Side-chain swaps in a minibinder against a DUF952 protein

The target was a DUF952 domain-containing protein from Exiguobacterium.

Target sequence: MEPVIKIMTEAEYMIALSRGEINEPSLQSEGTIKCCTPQQIGKVVKKSYPGEAVVLVSLHVNRLGQLLHYELDEDGERYPHVYSAIPMTSVKQVQPYGSRDNGTVTYFAFERM

Starting minibinder: MRERIRFSFILRGRPFSAIYEGDEIREIIMPPDATPAEREVAREIIRVGLEFVTGDPEVAGKKMKELLKRVRARFQ

Co-folded model of the target and the binder:
Amino acid sequence: MEPVIKIMTEAEYMIALSRGEINEPSLQSEGTIKCCTPQQIGKVVKKSYPGEAVVLVSLHVNRLGQLLHYELDEDGERYPHVYSAIPMTSVKQVQPYGSRDNGTVTYFAFERM
Amino acid sequence: MRERIRFSFILRGRPFSAIYEGDEIREIIMPPDATPAEREVAREIIRVGLEFVTGDPEVAGKKMKELLKRVRARFQ
Repeated sequence: MEPVIKIMTEAEYMIALSRGEINEPSLQSEGTIKCCTPQQIGKVVKKSYPGEAVVLVSLHVNRLGQLLHYELDEDGERYPHVYSAIPMTSVKQVQPYGSRDNGTVTYFAFERM
Repeated sequence: MRERIRFSFILRGRPFSAIYEGDEIREIIMPPDATPAEREVAREIIRVGLEFVTGDPEVAGKKMKELLKRVRARFQ
């Protein structure tokens, strides 16, 4: 089963964390949240996040179930799409993109005490 | 009794945190060997972090995005 990755900026991830779910404008406008496979990470970062610090948000594929569909994009590749907001309980792991994440803030958490 | 929230993050591979109580920053925890630049940046991140709790998360998120761009530039 191939991993599914949601690429986000650190700030976008903090918003998702504070709200309890990943939810972005494309869900309302297009009905889905576009993700990628590990092999597609470099291409997506270069095209959609040039010059930005991003994190790779790995998802529990089995928890997505019927909401996960692979769709053909205009670049000729198939990308995984999730047909709902992604609850943070479906997040498996968050890690910085690349080995040179020296000044990037990652792994944000808000914990009620 | 006011709600207390721990905000935690990793900056340059090391853990930082703060404790919020209501709209106040009660405690800031930094690595003992954090540099002056790292401490300055961490305080800025913590102030924006409080806005996630007390304000509009979307506004706070946009502020954080811009702050993190400056952080990346500063430490590269």

All structures and outcomes here are computational predictions, and none was measured in an assay.

Design 1. F7Y+I10V+L68A made predicted binding much weaker than for the parent sequence, initially the starting minibinder. Binder F7, on the first strand, had nestled among target M14, F108 and F110, while L68, on the second helix, met target E10, V105 and F108. The variant could not be placed reliably. Adding a hydroxyl and shortening two side chains may have spoiled the hydrophobic fit.

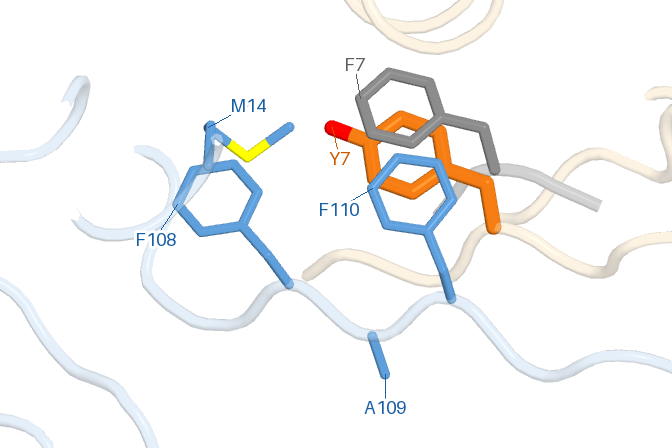
F7Y beside target M14, F108, A109 and F110, with the old side chain gray, the new one orange and target residues blue. Here and below, any dashes link polar atoms that lie close in one sampled model; only those that persist from model to model count as bonds in the text.

Design 2. The predicted outcome of R4N+F7N+L68M was a less stable complex. Binder R4 had lain against target M113, sharing a backbone hydrogen bond with it. No dependable pose emerged, but small, polar asparagine seemed a poor substitute for the ring of binder F7.

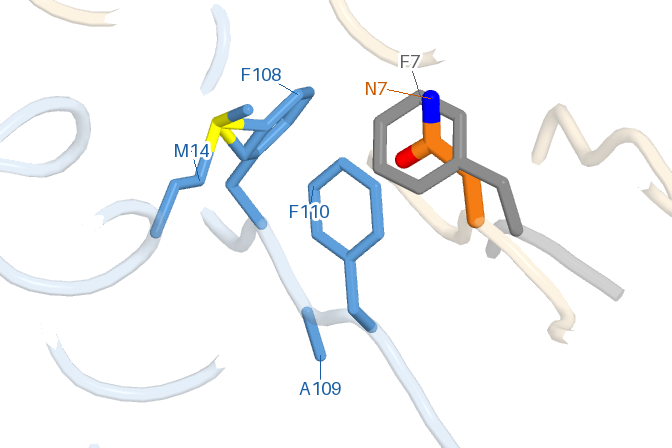
F7N with target M14, F108, A109 and F110.

Design 3. For F7Y+F52S+P57E, predicted affinity worsened sharply. Binder F52, on the first helix, had spanned target M14, I15, S18 and F110, and P57 only grazed the target. The new arrangement was uncertain, though altering both phenylalanines plausibly undermined their shared nonpolar patch.

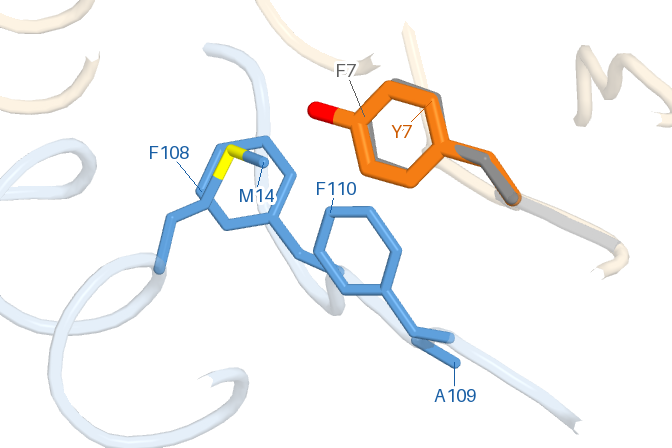
F7Y laid onto the earlier pose, with target M14, F108, A109 and F110.

Design 4. R4F+G61L+L68I was a loss for predicted binding, and left no trustworthy pose. Binder G61, on the second helix, had sat close to target A11 and I15, where leucine may have been too bulky. The other swaps could equally have disturbed packing against target M113 or F108.

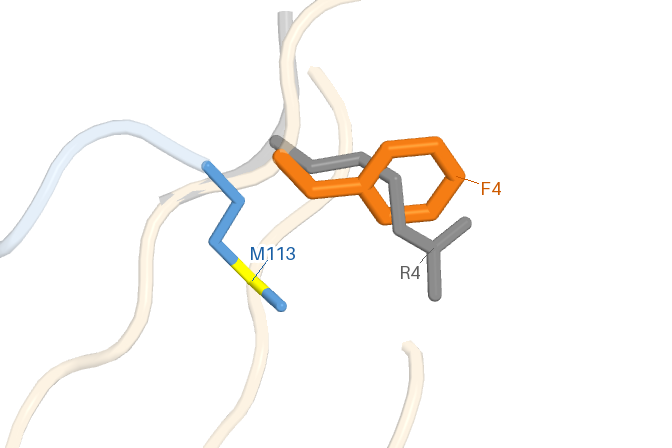
R4F laid onto the earlier pose, with target M113.

Design 5. With F7M+I10V, modelled binding weakened. Binder I10 had formed a backbone hydrogen bond with target T106 and leaned against Y107. Both swaps stayed nonpolar, yet the pose became unclear, suggesting that shape mattered as well as hydrophobicity on this strand.

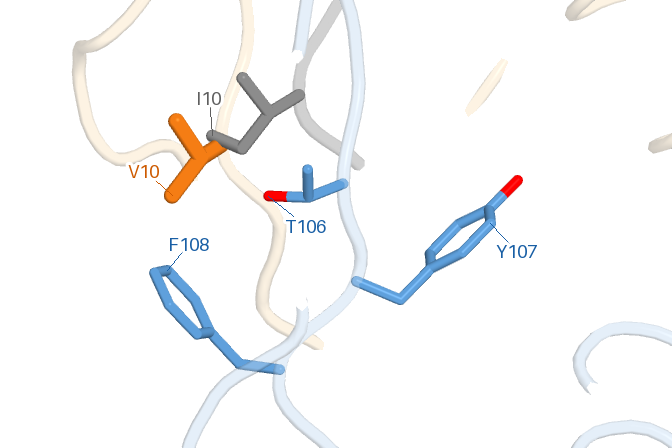
I10V with target T106, Y107 and F108.

Design 6. D56R+M64I made predicted binding weaker, with the binder's position unresolved. Binder D56 lay in a loop near target R19, so arginine may have introduced repulsion. Binder M64 had reached target M14 from the second helix, a fit that branched isoleucine might not reproduce.

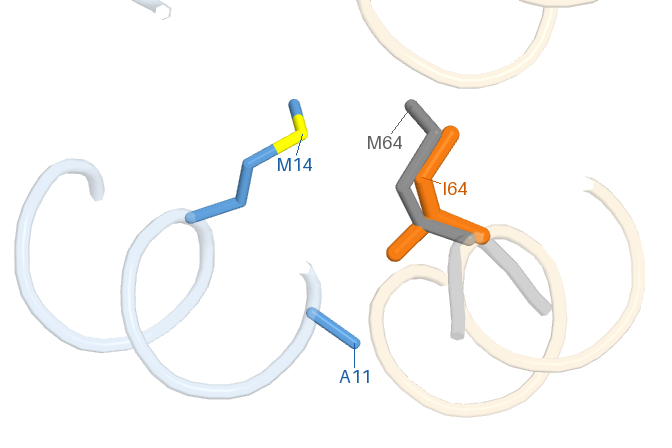
M64I with target A11 and M14.

Design 7. S8T+G61A left the modelled complex about as stable as before, and was not carried forward. Binder T8 kept serine's backbone hydrogen bond to target A109. Binder A61 gained contact with target I15 as F52 lost it, and R72 replaced I45 against target V105. Contacts seemed to have been traded without net benefit.

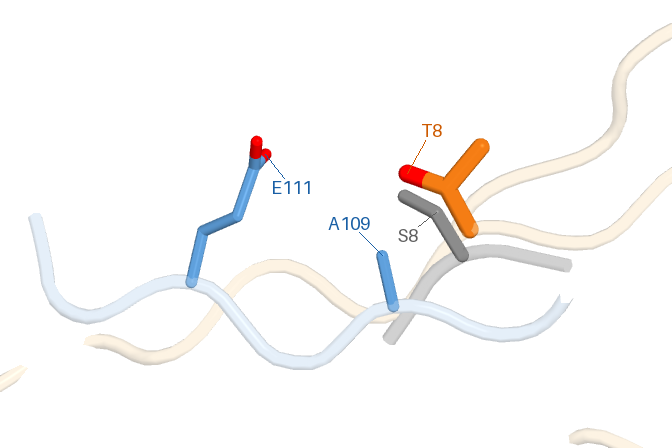
S8T with target A109 and E111.

Design 8. For R4W+L11Q+L68K, expected affinity fell steeply, and no pose was convincing. Binder L11 had brushed target T104 and V105. Making it polar while putting a charge at binder position 68 probably suited the nonpolar surface of target V105 and F108 poorly, though the bulky tryptophan may also have contributed.

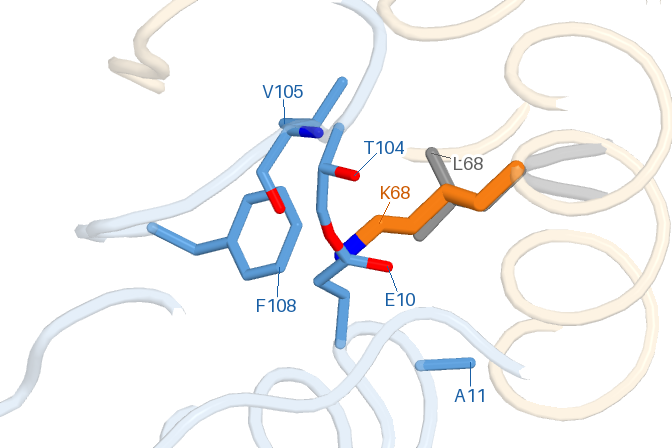
L68K laid onto the earlier pose, with target E10, A11, T104, V105 and F108.

Design 9. E3Q+L11V+R72G was a loss for computed binding. Binder E3 had formed a salt bridge with target R112, and binder R72 had rested against target A53. The new contacts could not be established, but glutamine lacks the charge for that bridge, and glycine removes a side chain and tends to loosen helices.

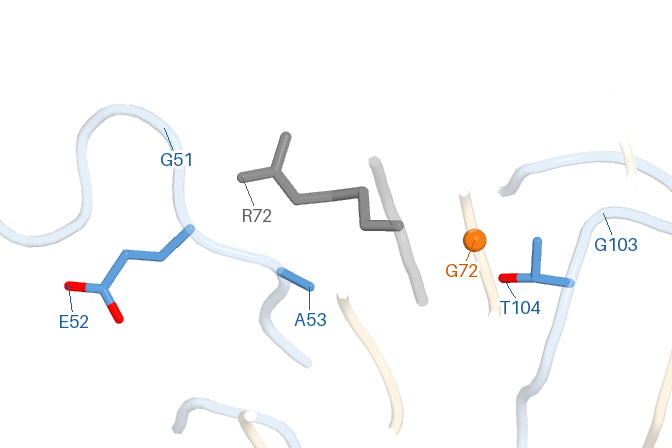
R72G with target G51, E52, A53, G103 and T104.

Design 10. With M64D+L68G+V71I, predicted binding weakened and the pose was in doubt. Binder V71 had made no lasting target contact, whereas M64 and L68 had covered target M14, V105 and F108. Aspartate and glycine probably deprived the second helix of that hydrophobic cover.

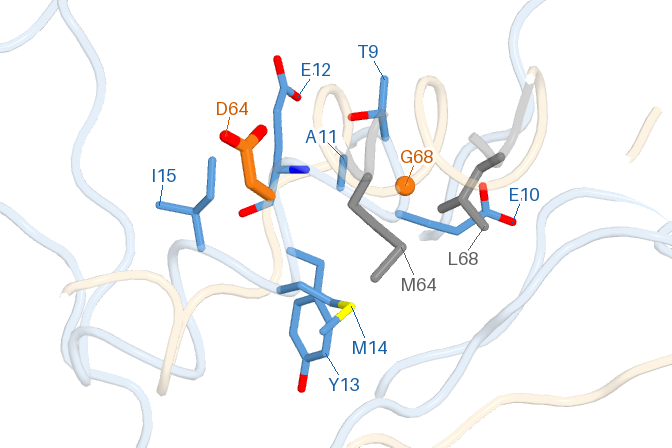
M64D+L68G laid onto the earlier pose, with target T9 through I15.

Design 11. I10L+M64Y made modelled binding weaker. Leucine moved the branch point of the side chain that had met target Y107, and tyrosine put a rigid ring where flexible methionine had met target M14. Without a reliable structure, either misfit remained possible.

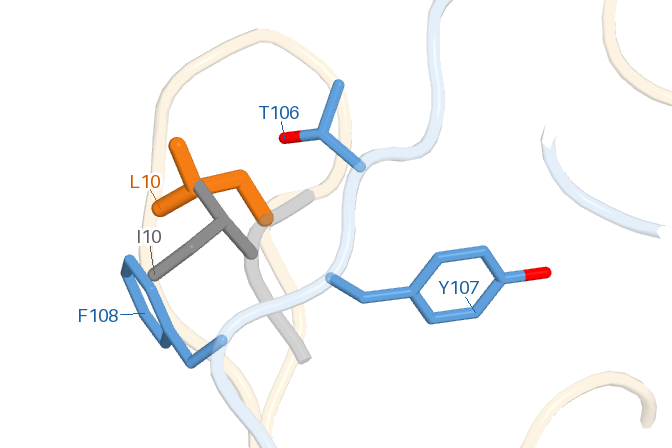
I10L with target T106, Y107 and F108.

Design 12. The predicted outcome of E3K+R6Q+S8G was a far less stable complex, with no settled pose. Binder R6 and S8 had paired with the backbone of target E111 and A109. Glycine may have loosened that strand pairing, while lysine turned the attraction to target R112 into likely repulsion.

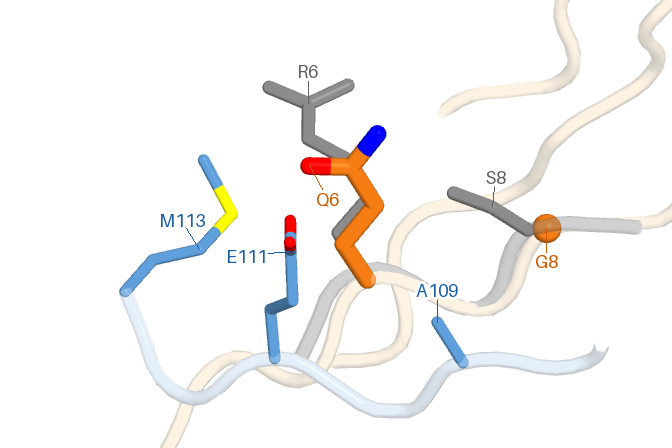
R6Q+S8G laid onto the earlier pose, with target A109, E111 and M113.

Design 13. For R14K+Y20F+K65R, predicted affinity improved greatly, and this became the parent sequence. Binder K65 had touched target A11, whereas R65 formed a salt bridge with target E52. On the binder's second strand, position 14 still lacked steady contact and position 20 still only skimmed target F110. Binder R72 replaced I45 against target V105, as it had without benefit in design 7. The new bridge was thus a plausible contributor, although no swap was tested alone.

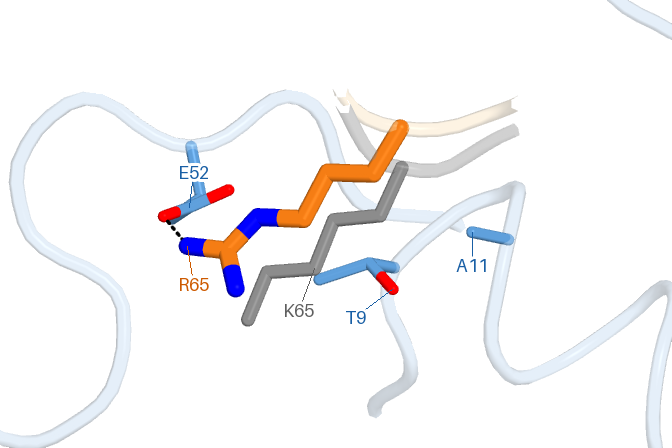
K65R with target T9, A11 and E52.

Design 14. L11M+F52M+K69A was a large loss for predicted binding and gave no credible pose. In the parent sequence, binder L11 lay against target V105, and K69 made no regular contact. As in design 3, binder F52 was replaced, hinting that the surface around target M14 and F110 preferred its broad ring.

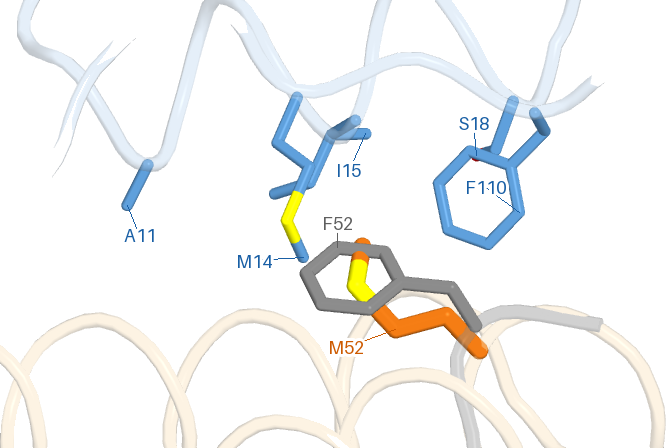
F52M with target A11, M14, I15, S18 and F110.

Design 15. With R4K+Q76R, modelled binding improved, and both swaps entered the parent sequence. Binder K4 preserved the backbone hydrogen bond and packing with target M113. At the binder's C-terminus, Q76 had hydrogen-bonded to target D101, and R76 made a salt bridge there, which may explain the gain. Binder P57 also settled against target R19.

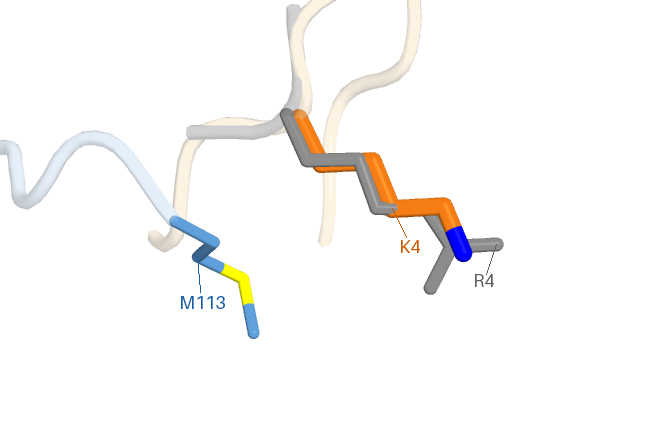
R4K with target M113.

Design 16. V41A+E58D+R65H made predicted binding stronger, and all were kept. Binder D58 retained the salt bridge to target R19 but lost glutamate's packing. Binder H65 exchanged arginine's bridge to target E52 for a hydrogen bond and added contact with target T9, so a full charge seemed unnecessary there. Position 41 of the binder had no steady contact before or after. Binder L11 gained contact with target T104, while R72 lost hydrogen bonds to the backbone of target D101 and V105. These mixed changes did not clearly explain the gain.

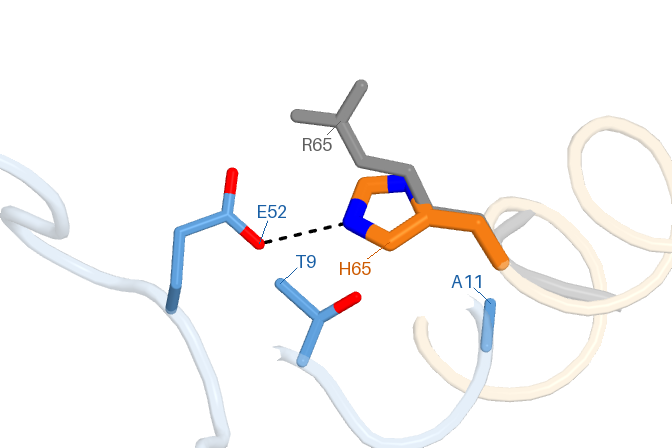
R65H with target T9, A11 and E52.

Design 16 was the best overall, with a confidently modelled interface and far stronger predicted binding than the start. It carried R4K+R14K+Y20F+V41A+E58D+K65H+Q76R.

Final sequence: MREKIRFSFILRGKPFSAIFEGDEIREIIMPPDATPAEREAAREIIRVGLEFVTGDPDVAGKKMHELLKRVRARFR

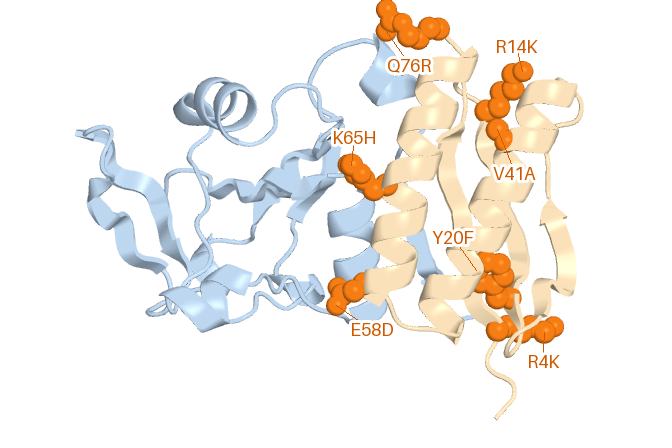
The whole final complex, with the target pale blue, the binder pale orange and side chains that differ from the start as orange spheres.

The predictions favored a binder strand whose K4, R6, S8, I10 and R12 paired with the backbone of target M113, E111, A109, T106 and T104. They also favored well-fitted hydrophobic side chains: binder F7 and F52 against target M14 and F110, I10 against Y107, M64 against M14, and L68 against V105 and F108.

Around that core, the preferred designs had acids at binder positions 3 and 58 for target R112 and R19, arginine at 76 for target D101, and histidine or arginine at 65 for target E52. Binder position 4 suited a long, basic side chain.

Because swaps always came in groups, these preferences were inferences. The predictions argued against shrinking, reshaping or adding polarity to the hydrophobic core, putting glycine in the pairing strand or contacting helix, and placing positive charges opposite the target's arginines.